The binder covered a largely helical surface of a TetR/AcrR family transcriptional regulator from Pseudomonas aeruginosa, where leucines and aromatic residues were bordered by arginines and glutamates. All structures and changes in binding described here came from a computational assessment of predicted interfaces, and none was measured.

Target sequence: MTSNRLDKRELILAKGSEVMTRRGYHGTGVLEIVQAARIPKGSFYHYFDSKEAFAQQALEHVYAPRLARYAQALGDSRFSPRKRVLRYYGELLEHFARQEKPEYHCFIGSLSFEMAELSPPIAAKVESILQASARILQDCLEQARGGGG

Starting minibinder of 68 residues: SSTYEAYISLIRRFKEFLKEEGARELEEELERRLERYDRVKRSSDGSYEEILKAIIDILNFIFFYFEF

The two are predicted to dock like this:
Amino acid sequence: MTSNRLDKRELILAKGSEVMTRRGYHGTGVLEIVQAARIPKGSFYHYFDSKEAFAQQALEHVYAPRLARYAQALGDSRFSPRKRVLRYYGELLEHFARQEKPEYHCFIGSLSFEMAELSPPIAAKVESILQASARILQDCLEQARGGGG
Amino acid sequence: SSTYEAYISLIRRFKEFLKEEGARELEEELERRLERYDRVKRSSDGSYEEILKAIIDILNFIFFYFEF
């Protein structure tokens, strides 16, 4: 795959996921995705077999880097397990303490609520992301309890 | 495969961690969401999907709220 093709695929994933987050799965057609990415409609099907396949790959694109950062932060042996969690969640704690609760509206949340019963492949991708996230947090919290009592 | 019981155990464990660390506002938010889960579980005779959606809502909050 050429560098230009890889760049276009990643652009479609980034722009399409942004649109799909705002409009939902059923509210976002292939036309809206290609328009957001500024590519011809025919180019979409060179990268993705369907909107469903796009959504699965978009979940991976958006969340794989975030999972890597999460695993790195909560697995950082330079800090105690407790300190890893407190450092990672520190900004969230400050945000919530100020009572600034903007409606959170994330891609995985939108897809999970809309598609859990409608698309087994999307539901499976959502579940794998949640399981990976949960394992990272659970392992860290268990280390905090077992290591320090 | 995951069960909702494993996720609930994790959520309660994280809530207790927050309580021990004095993160009162976030701990109270998780408690409110767990209370909603408990109500759904009591009123949803055998509705696994509604219970699972309530759990997924809490997990999305824990893992992805910060990302937006």
């Amino acid at each position: 795959m050429t560098s230009n093709r890889l760049d276009k695929r990643e652009l479609i994933l980034a722009k399409g996921s942004e649109v799909m987050t705002r409009r939902g799965y059923h509210g976002t057609g292939v036309l809206e995705i290609v328009q957001a990415a500024r590519i011809p409609k025919g180019s979409f099907y060179h990268y993705f077999d369907s909107k469903e396949a796009f959504a699965q790959q978009a979940l991976e694109h958006v969340y794989a880097p975030r999972l890597a950062r999460y695993a790195q932060a909560l697995g950082d042996s330079r800090f105690s397990p407790r300190k890893r969690v407190l450092r990672y969640y520190g900004e969230l704690l400050e945000h919530f303490a100020r009572q600034e609760k903007p409606e959170y509206h994330c891609f995985i949340g939108s897809l999970s609520f809309e598609m859990a019963e409608l698309s087994p492949p999307i539901a499976a991708k959502v579940e794998s992301i949640l399981q990976a996230s949960a394992r990272i947090l659970q392992d860290c919290l268990e280390q905090a309890r077992g290591g320090g009592g | 495969s995951s069960t909702y019981e494993a996720y609930i155990s994790l959520i309660r464990r994280f809530k207790e961690f927050l309580k021990e660390e004095g993160a009162r506002e976030l701990e109270e938010e998780l408690e409110r969401r767990l209370e909603r889960y408990d109500r759904v579980k009591r009123s949803s005779d055998g509705s696994y999907e509604e219970i699972l959606k309530a759990i997924i809502d809490i997990l999305n909050f824990i893992f992805f709220y910060f990302e937006f």

The binder's first helix laid Leu10, Phe14 and Phe17 along a nonpolar patch around target Leu137 and Leu141, while its third helix presented an aromatic cluster that included Phe63 and Phe64. Each design was made from the best sequence so far, termed the template.

Following p.Leu10Phe/p.Phe14Leu/p.Glu21Arg, the target was predicted to be bound about as well as by the template, which was kept. The binder adopted a different pose, with positions 10 and 14 leaving target Leu137 for the vicinity of Leu93. Position 21 exchanged its salt bridge to target Arg82 for a hydrogen bond to the Gln99 backbone.

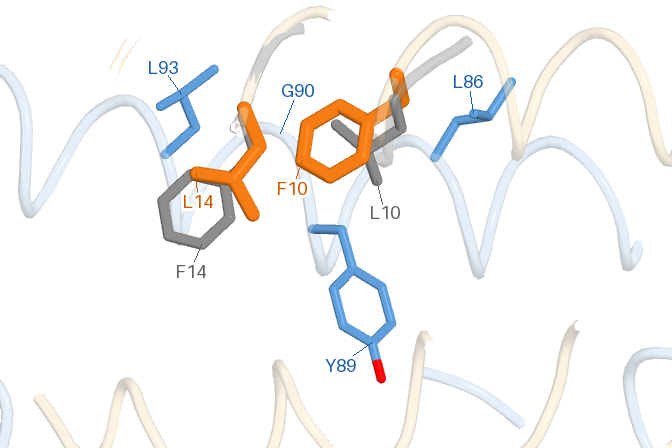
Mutations p.Leu10Phe/p.Phe14Leu near target Tyr89 and Leu93, with old side chains in gray overlaid on the new pose, new ones in orange and target residues in blue. Dashes in these pictures mark polar contacts in a single prediction; the text goes by what most predictions agree on, which may be fewer bonds.

As a result of p.Ser1Arg/p.Ile56Leu/p.Tyr65Phe, predicted affinity held, and the template stayed. Leu56 lay against target Ser112 and Phe113 instead of Leu130, Phe65 kept target Tyr104 and added Leu92, and position 1 remained unengaged. Both interface mutations were conservative, which may explain the tolerance.

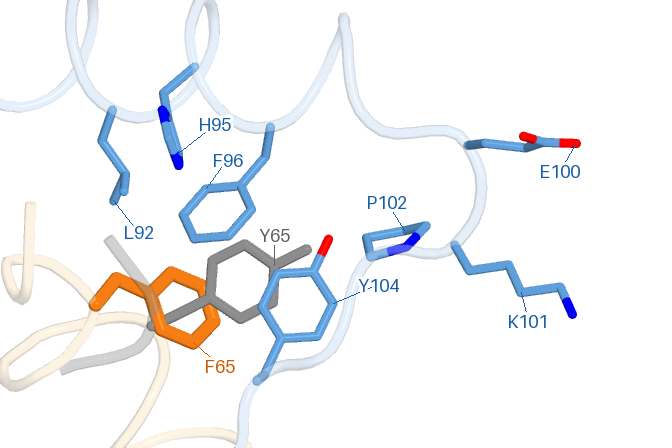
Mutation p.Tyr65Phe with target Leu92, Phe96 and Tyr104.

With p.Phe17Trp/p.Glu21Asp/p.Phe68Leu, the modelled binder appeared to bind much less tightly. The pose shifted, position 17 lost target Arg82, Val85, Leu86 and Leu141, and the salt bridge from position 21 disappeared, while Leu68 only grazed target His95. Tryptophan may have been too bulky or aspartate too short, but their effects were not separated.

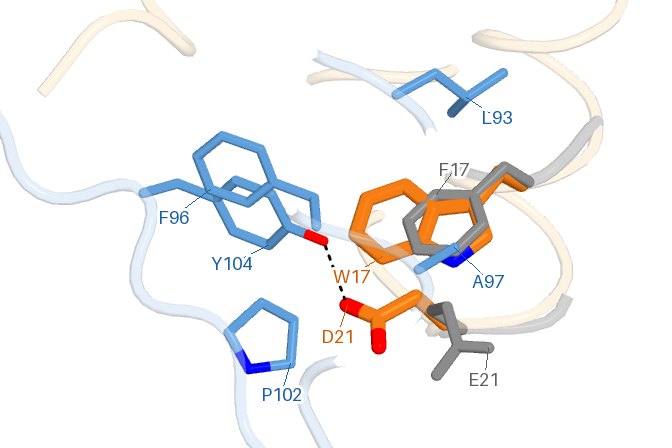
Mutations p.Phe17Trp/p.Glu21Asp with target Leu93 and Phe96.

When p.Leu10Gln/p.Arg13Leu/p.Ala23Arg was introduced, computed binding was greatly weakened. No reliable pose emerged, so the new contacts were unknown. The design put polar groups where Leu10 had met target Ala134, Leu137 and Gln138 and where Ala23 had met target Leu93, and it removed the salt bridge from Arg13 to target Glu142.

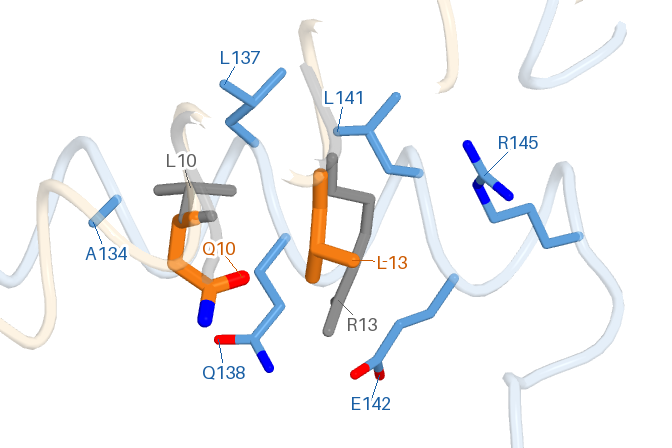
Mutations p.Leu10Gln/p.Arg13Leu with target Leu137, Gln138 and Glu142.

Following p.Phe63Pro/p.Phe66Met/p.Glu67Leu, the target was expected to be bound far worse than by the template. In a shifted pose, position 63 lost target Tyr70, Ser133, Ala134 and Leu137, and Met66 lay against target Arg66 instead of Leu92. Leucine at binder position 67 could not keep the salt bridges to target Arg66 and Arg69, and proline may also have distorted the third helix.

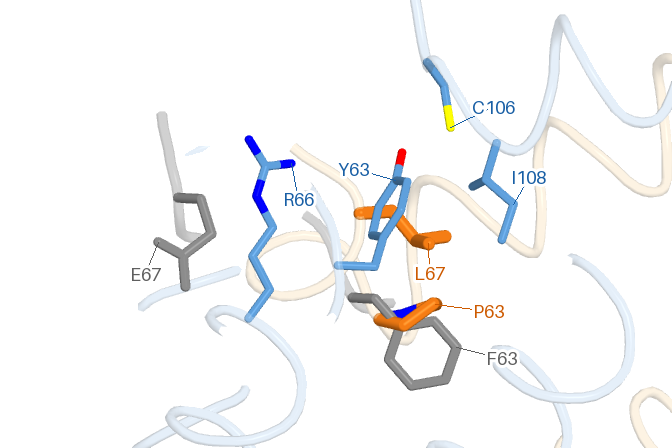
Mutations p.Phe63Pro/p.Glu67Leu with target Tyr63 and Arg66.

As a result of p.Phe63Ser alone, predicted affinity decreased. Serine made no lasting contact in the site the ring had occupied, and the pose shifted. This suggested that the site needed nonpolar bulk, quite apart from any effect of proline on the backbone.

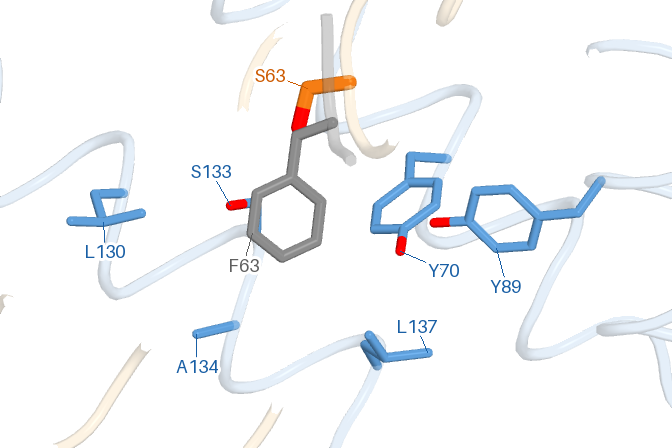
Mutation p.Phe63Ser with target Tyr70, Ser133, Ala134 and Leu137.

With p.Ala23Met, the binder was predicted to bind more tightly, and this design became the template. In the loop after the first helix, alanine had touched target Leu93, whereas methionine reached Val85 and Leu86. Its longer, flexible side chain probably covered this hydrophobic surface more fully.

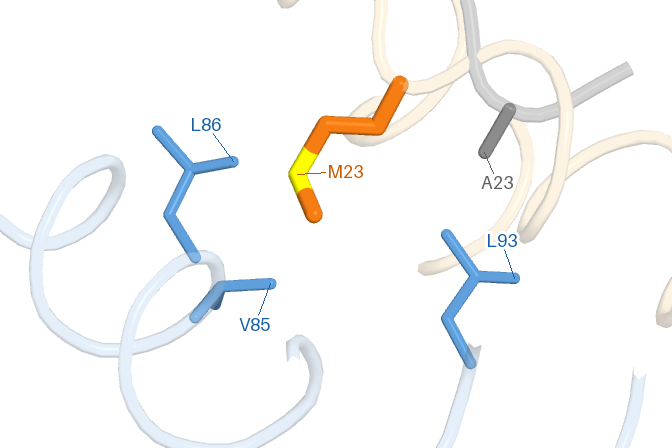
Mutation p.Ala23Met with target Val85, Leu86 and Leu93.

When p.Asn60Asp/p.Tyr65Gly/p.Phe66Leu was introduced, modelled binding improved, and all three mutations were carried forward. Position 66 moved from target Phe96 to a site among Tyr88, Glu91, Leu92 and His95. Position 65 gave up target Cys106 and Ile108, while Asp60 still touched Cys106. Removing two rings may have let the end of the helix settle better, although no single mutation could be credited.

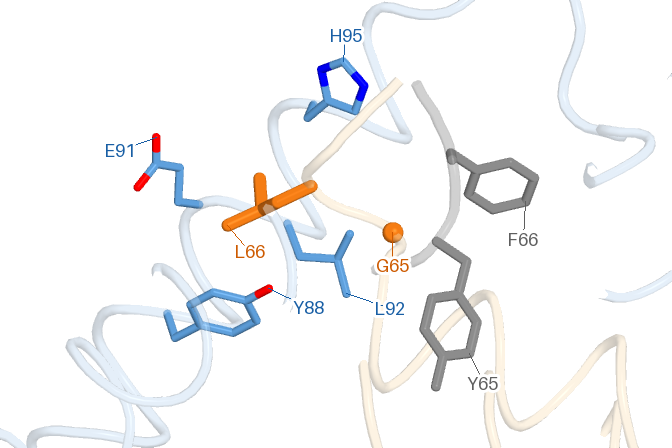
Mutations p.Tyr65Gly/p.Phe66Leu with target Tyr88, Glu91, Leu92 and His95.

Following p.Phe14Asn/p.Lys53Arg/p.Glu67Gln, the target was predicted to be bound far worse, and the binder could not be placed with confidence. In the template, Phe14 had rested among target Val85, Tyr89, Leu137 and Leu141, a setting probably ill suited to a small amide. The contact of Lys53 with target Phe113 and the salt bridge of Glu67 with target Arg69 were also at stake.

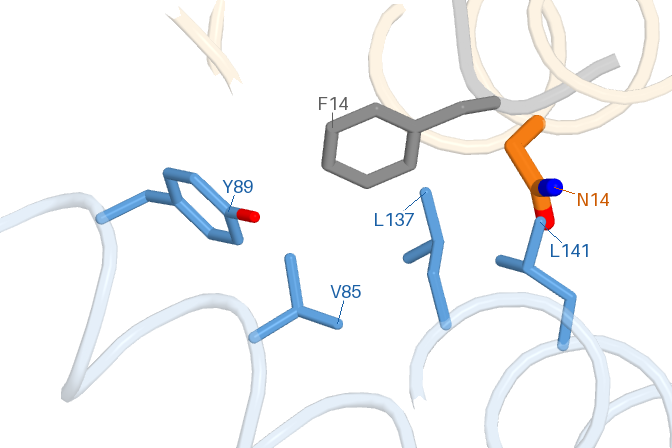
Mutation p.Phe14Asn, overlaid on the earlier pose, with target Val85, Tyr89, Leu137 and Leu141.

As a result of p.Glu29Lys/p.Leu52Gln/p.Gly65Ala, computed affinity held, leaving the template in place. In a shifted pose, Ala65 met target Tyr70 and Tyr89 and made a backbone hydrogen bond to Tyr88. These gains may have offset the withdrawal of position 52 from target Phe113 and of position 29 from a marginal contact with target Phe96.

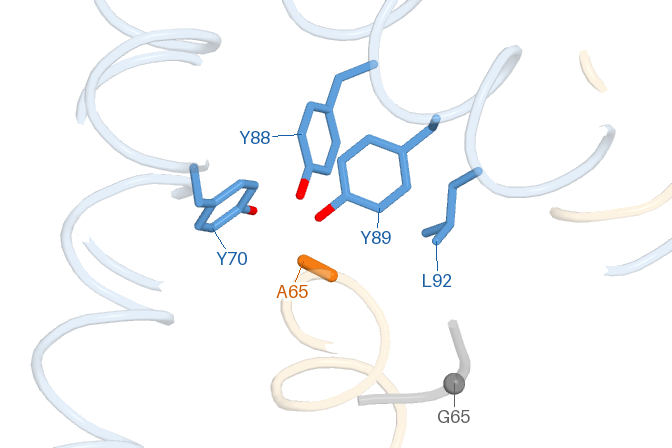
Mutation p.Gly65Ala with target Tyr70, Tyr88 and Tyr89.

With p.Arg13Glu, the modelled binder appeared to bind about as tightly, and the mutation was not adopted. Arginine had only brushed target Gln138, and glutamate only brushed Leu141 and Arg145, consistent with a peripheral position.

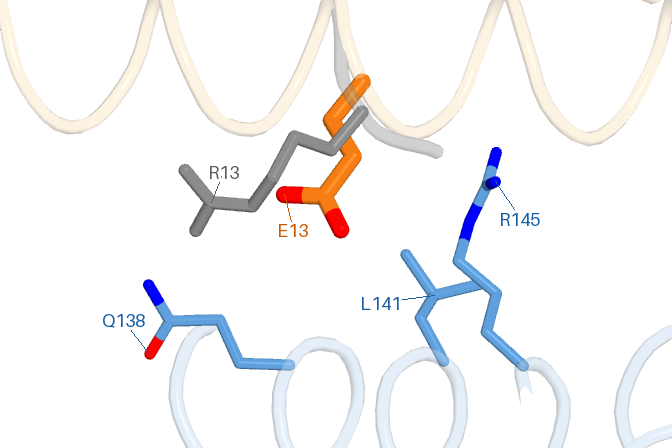
Mutation p.Arg13Glu with target Gln138, Leu141 and Arg145.

When p.Leu10Gln/p.Arg33Glu/p.Lys53Ile was introduced, predicted binding was greatly weakened. Gln10 lost target Leu137 and scarcely reached Ala134 and Gln138, Ile53 left target Phe113, and position 33 lost a faint contact with target Phe96. Glutamine at position 10 had now accompanied two large losses, suggesting a need for a nonpolar residue, although it was never tested alone.

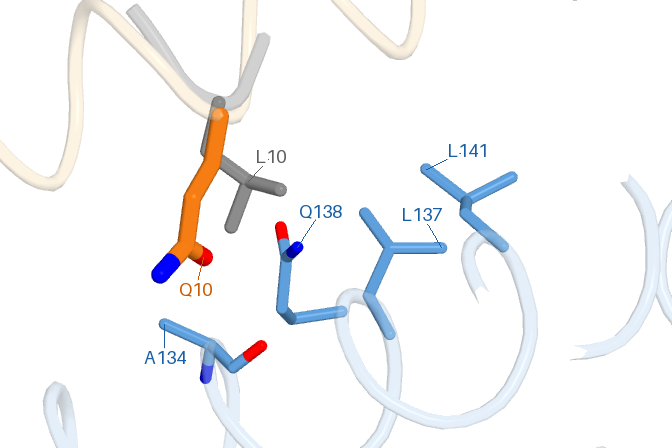
Mutation p.Leu10Gln with target Ala134, Leu137 and Gln138.

Following p.Tyr4Trp/p.Glu21Gly/p.Phe64Tyr, the target was expected to be bound far worse than by the template. The pose shifted, and the ring at position 64 left target Tyr63, Arg66 and Ile129 for Leu92, His95 and Tyr104, perhaps because its hydroxyl did not fit the original site. Trp4 leaned on target Leu130, while Gly21 kept a backbone hydrogen bond to target Arg82 but forfeited the salt bridge.

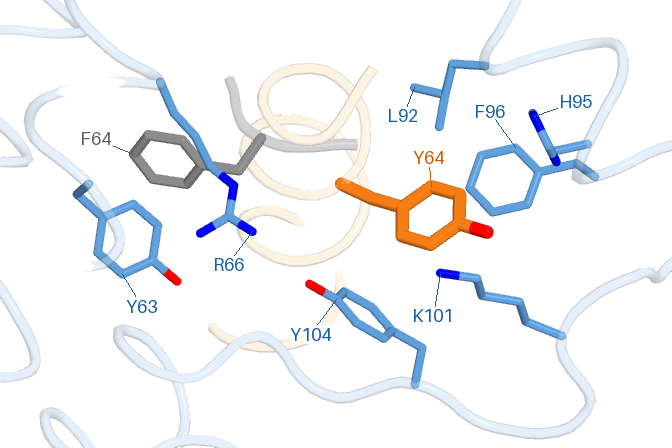
Mutation p.Phe64Tyr with target Tyr63, Leu92, His95 and Tyr104.

As a result of p.Phe63Met, predicted affinity decreased. Methionine kept target Ser133 and reached Arg66 and Leu67, with a backbone hydrogen bond to Tyr88, but lost Tyr70, Ala134 and Leu137. Hydrophobicity alone therefore seemed insufficient, and the shape of the ring probably mattered.

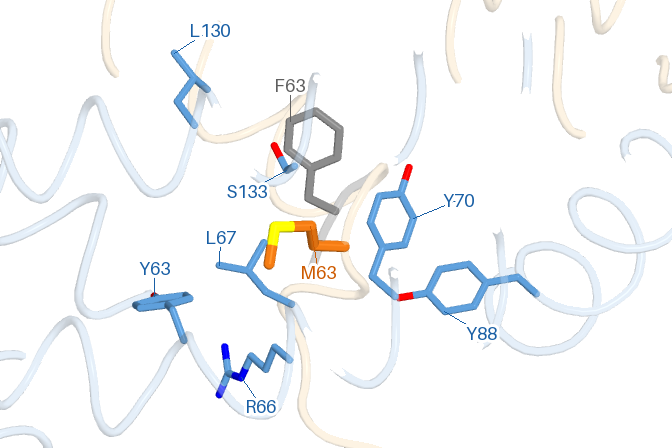
Mutation p.Phe63Met with target Arg66, Leu67, Tyr70 and Ser133.

With p.Arg13Glu/p.Glu49Gln/p.Phe68Arg, the binder was predicted to bind more tightly, and this design became the template. Glu13 formed a salt bridge with target Arg145, and the previously unengaged position 49 met target Phe113. Terminal Arg68 replaced glancing contacts with backbone hydrogen bonds to target His95 and Gln99. Because p.Arg13Glu alone had been neutral, the gain probably required at least one of its companions.

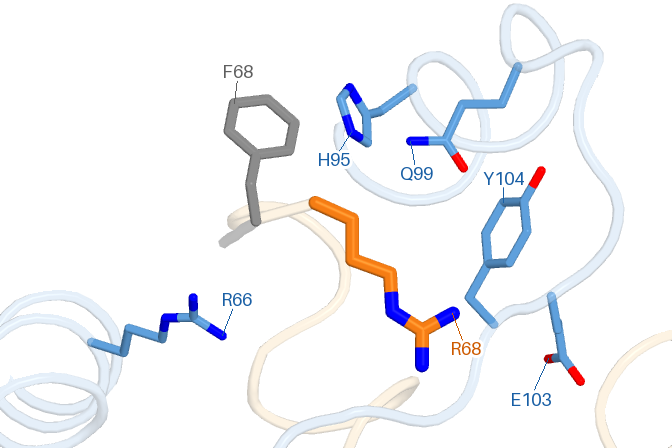
Mutation p.Phe68Arg with target His95 and Gln99.

When p.Thr3Gln/p.Lys53Arg/p.Glu67Gln was introduced, computed binding was essentially unchanged, and the template was kept. Gln67 replaced the salt bridge to target Arg69 with hydrogen bonds to that residue and the Arg66 backbone. Arg53 retained target Phe113 and hydrogen-bonded to His105, while position 3 stayed marginal. This tolerance pointed to p.Phe14Asn as the likely cause of the earlier loss involving Arg53 and Gln67, although the templates differed.

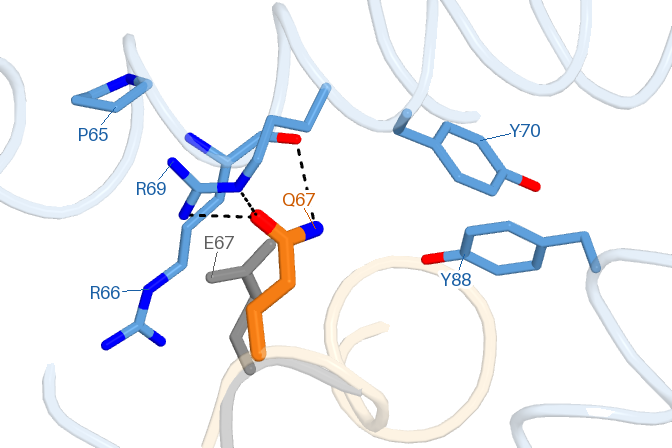
Mutation p.Glu67Gln with target Arg66 and Arg69.

Following p.Leu10Trp/p.Glu21Gln/p.Lys53Thr, the target was predicted to be bound worse than by the template. Trp10 kept target Leu137 and Gln138 but lost Ala134, Gln21 reduced the salt bridge with target Arg82 to a hydrogen bond, and Thr53 kept target Phe113 but lost Gly109. Any of these could have contributed.

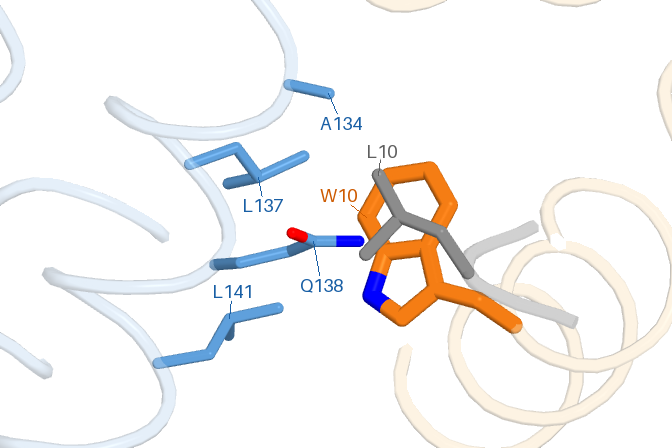
Mutation p.Leu10Trp with target Ala134, Leu137 and Gln138.

The best design overall carried p.Arg13Glu/p.Ala23Met/p.Glu49Gln/p.Asn60Asp/p.Tyr65Gly/p.Phe66Leu/p.Phe68Arg. It was predicted to bind far better than the starting binder, through a confidently modelled interface.

Final sequence: SSTYEAYISLIREFKEFLKEEGMRELEEELERRLERYDRVKRSSDGSYQEILKAIIDILDFIFFGLER

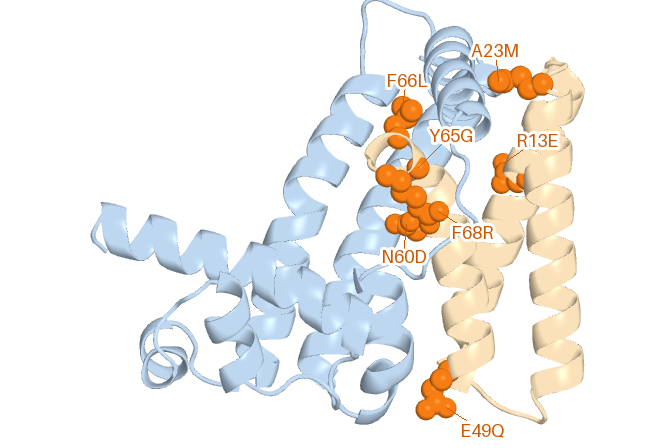
The final complex, with the target in pale blue, the binder in pale orange and side chains differing from the start as orange spheres.

The predictions favored a binder with a closely fitted hydrophobic core. Leu10, Phe14 and Phe17 covered the patch around target Leu137 and Leu141, Phe63 lay between target Tyr70 and Leu137, and Phe64 met target Tyr63 and Ile129. Single mutations gave the firmest evidence, favoring phenylalanine over serine or methionine at binder position 63 and methionine over alanine at 23. Asp60, Gly65 and Leu66 were favored as a group, as were Glu13, Gln49 and Arg68. At the rim, binder glutamates 13, 21 and 67 paired with target arginines, although glutamine appeared adequate at 67.

The predictions disfavored designs with polar residues at binder positions 10 or 14, tryptophan at 10 or 17, proline at 63, tyrosine at 64, or a shorter or neutral residue at 21. Each of these came with other mutations, however, so its individual cost remained an inference.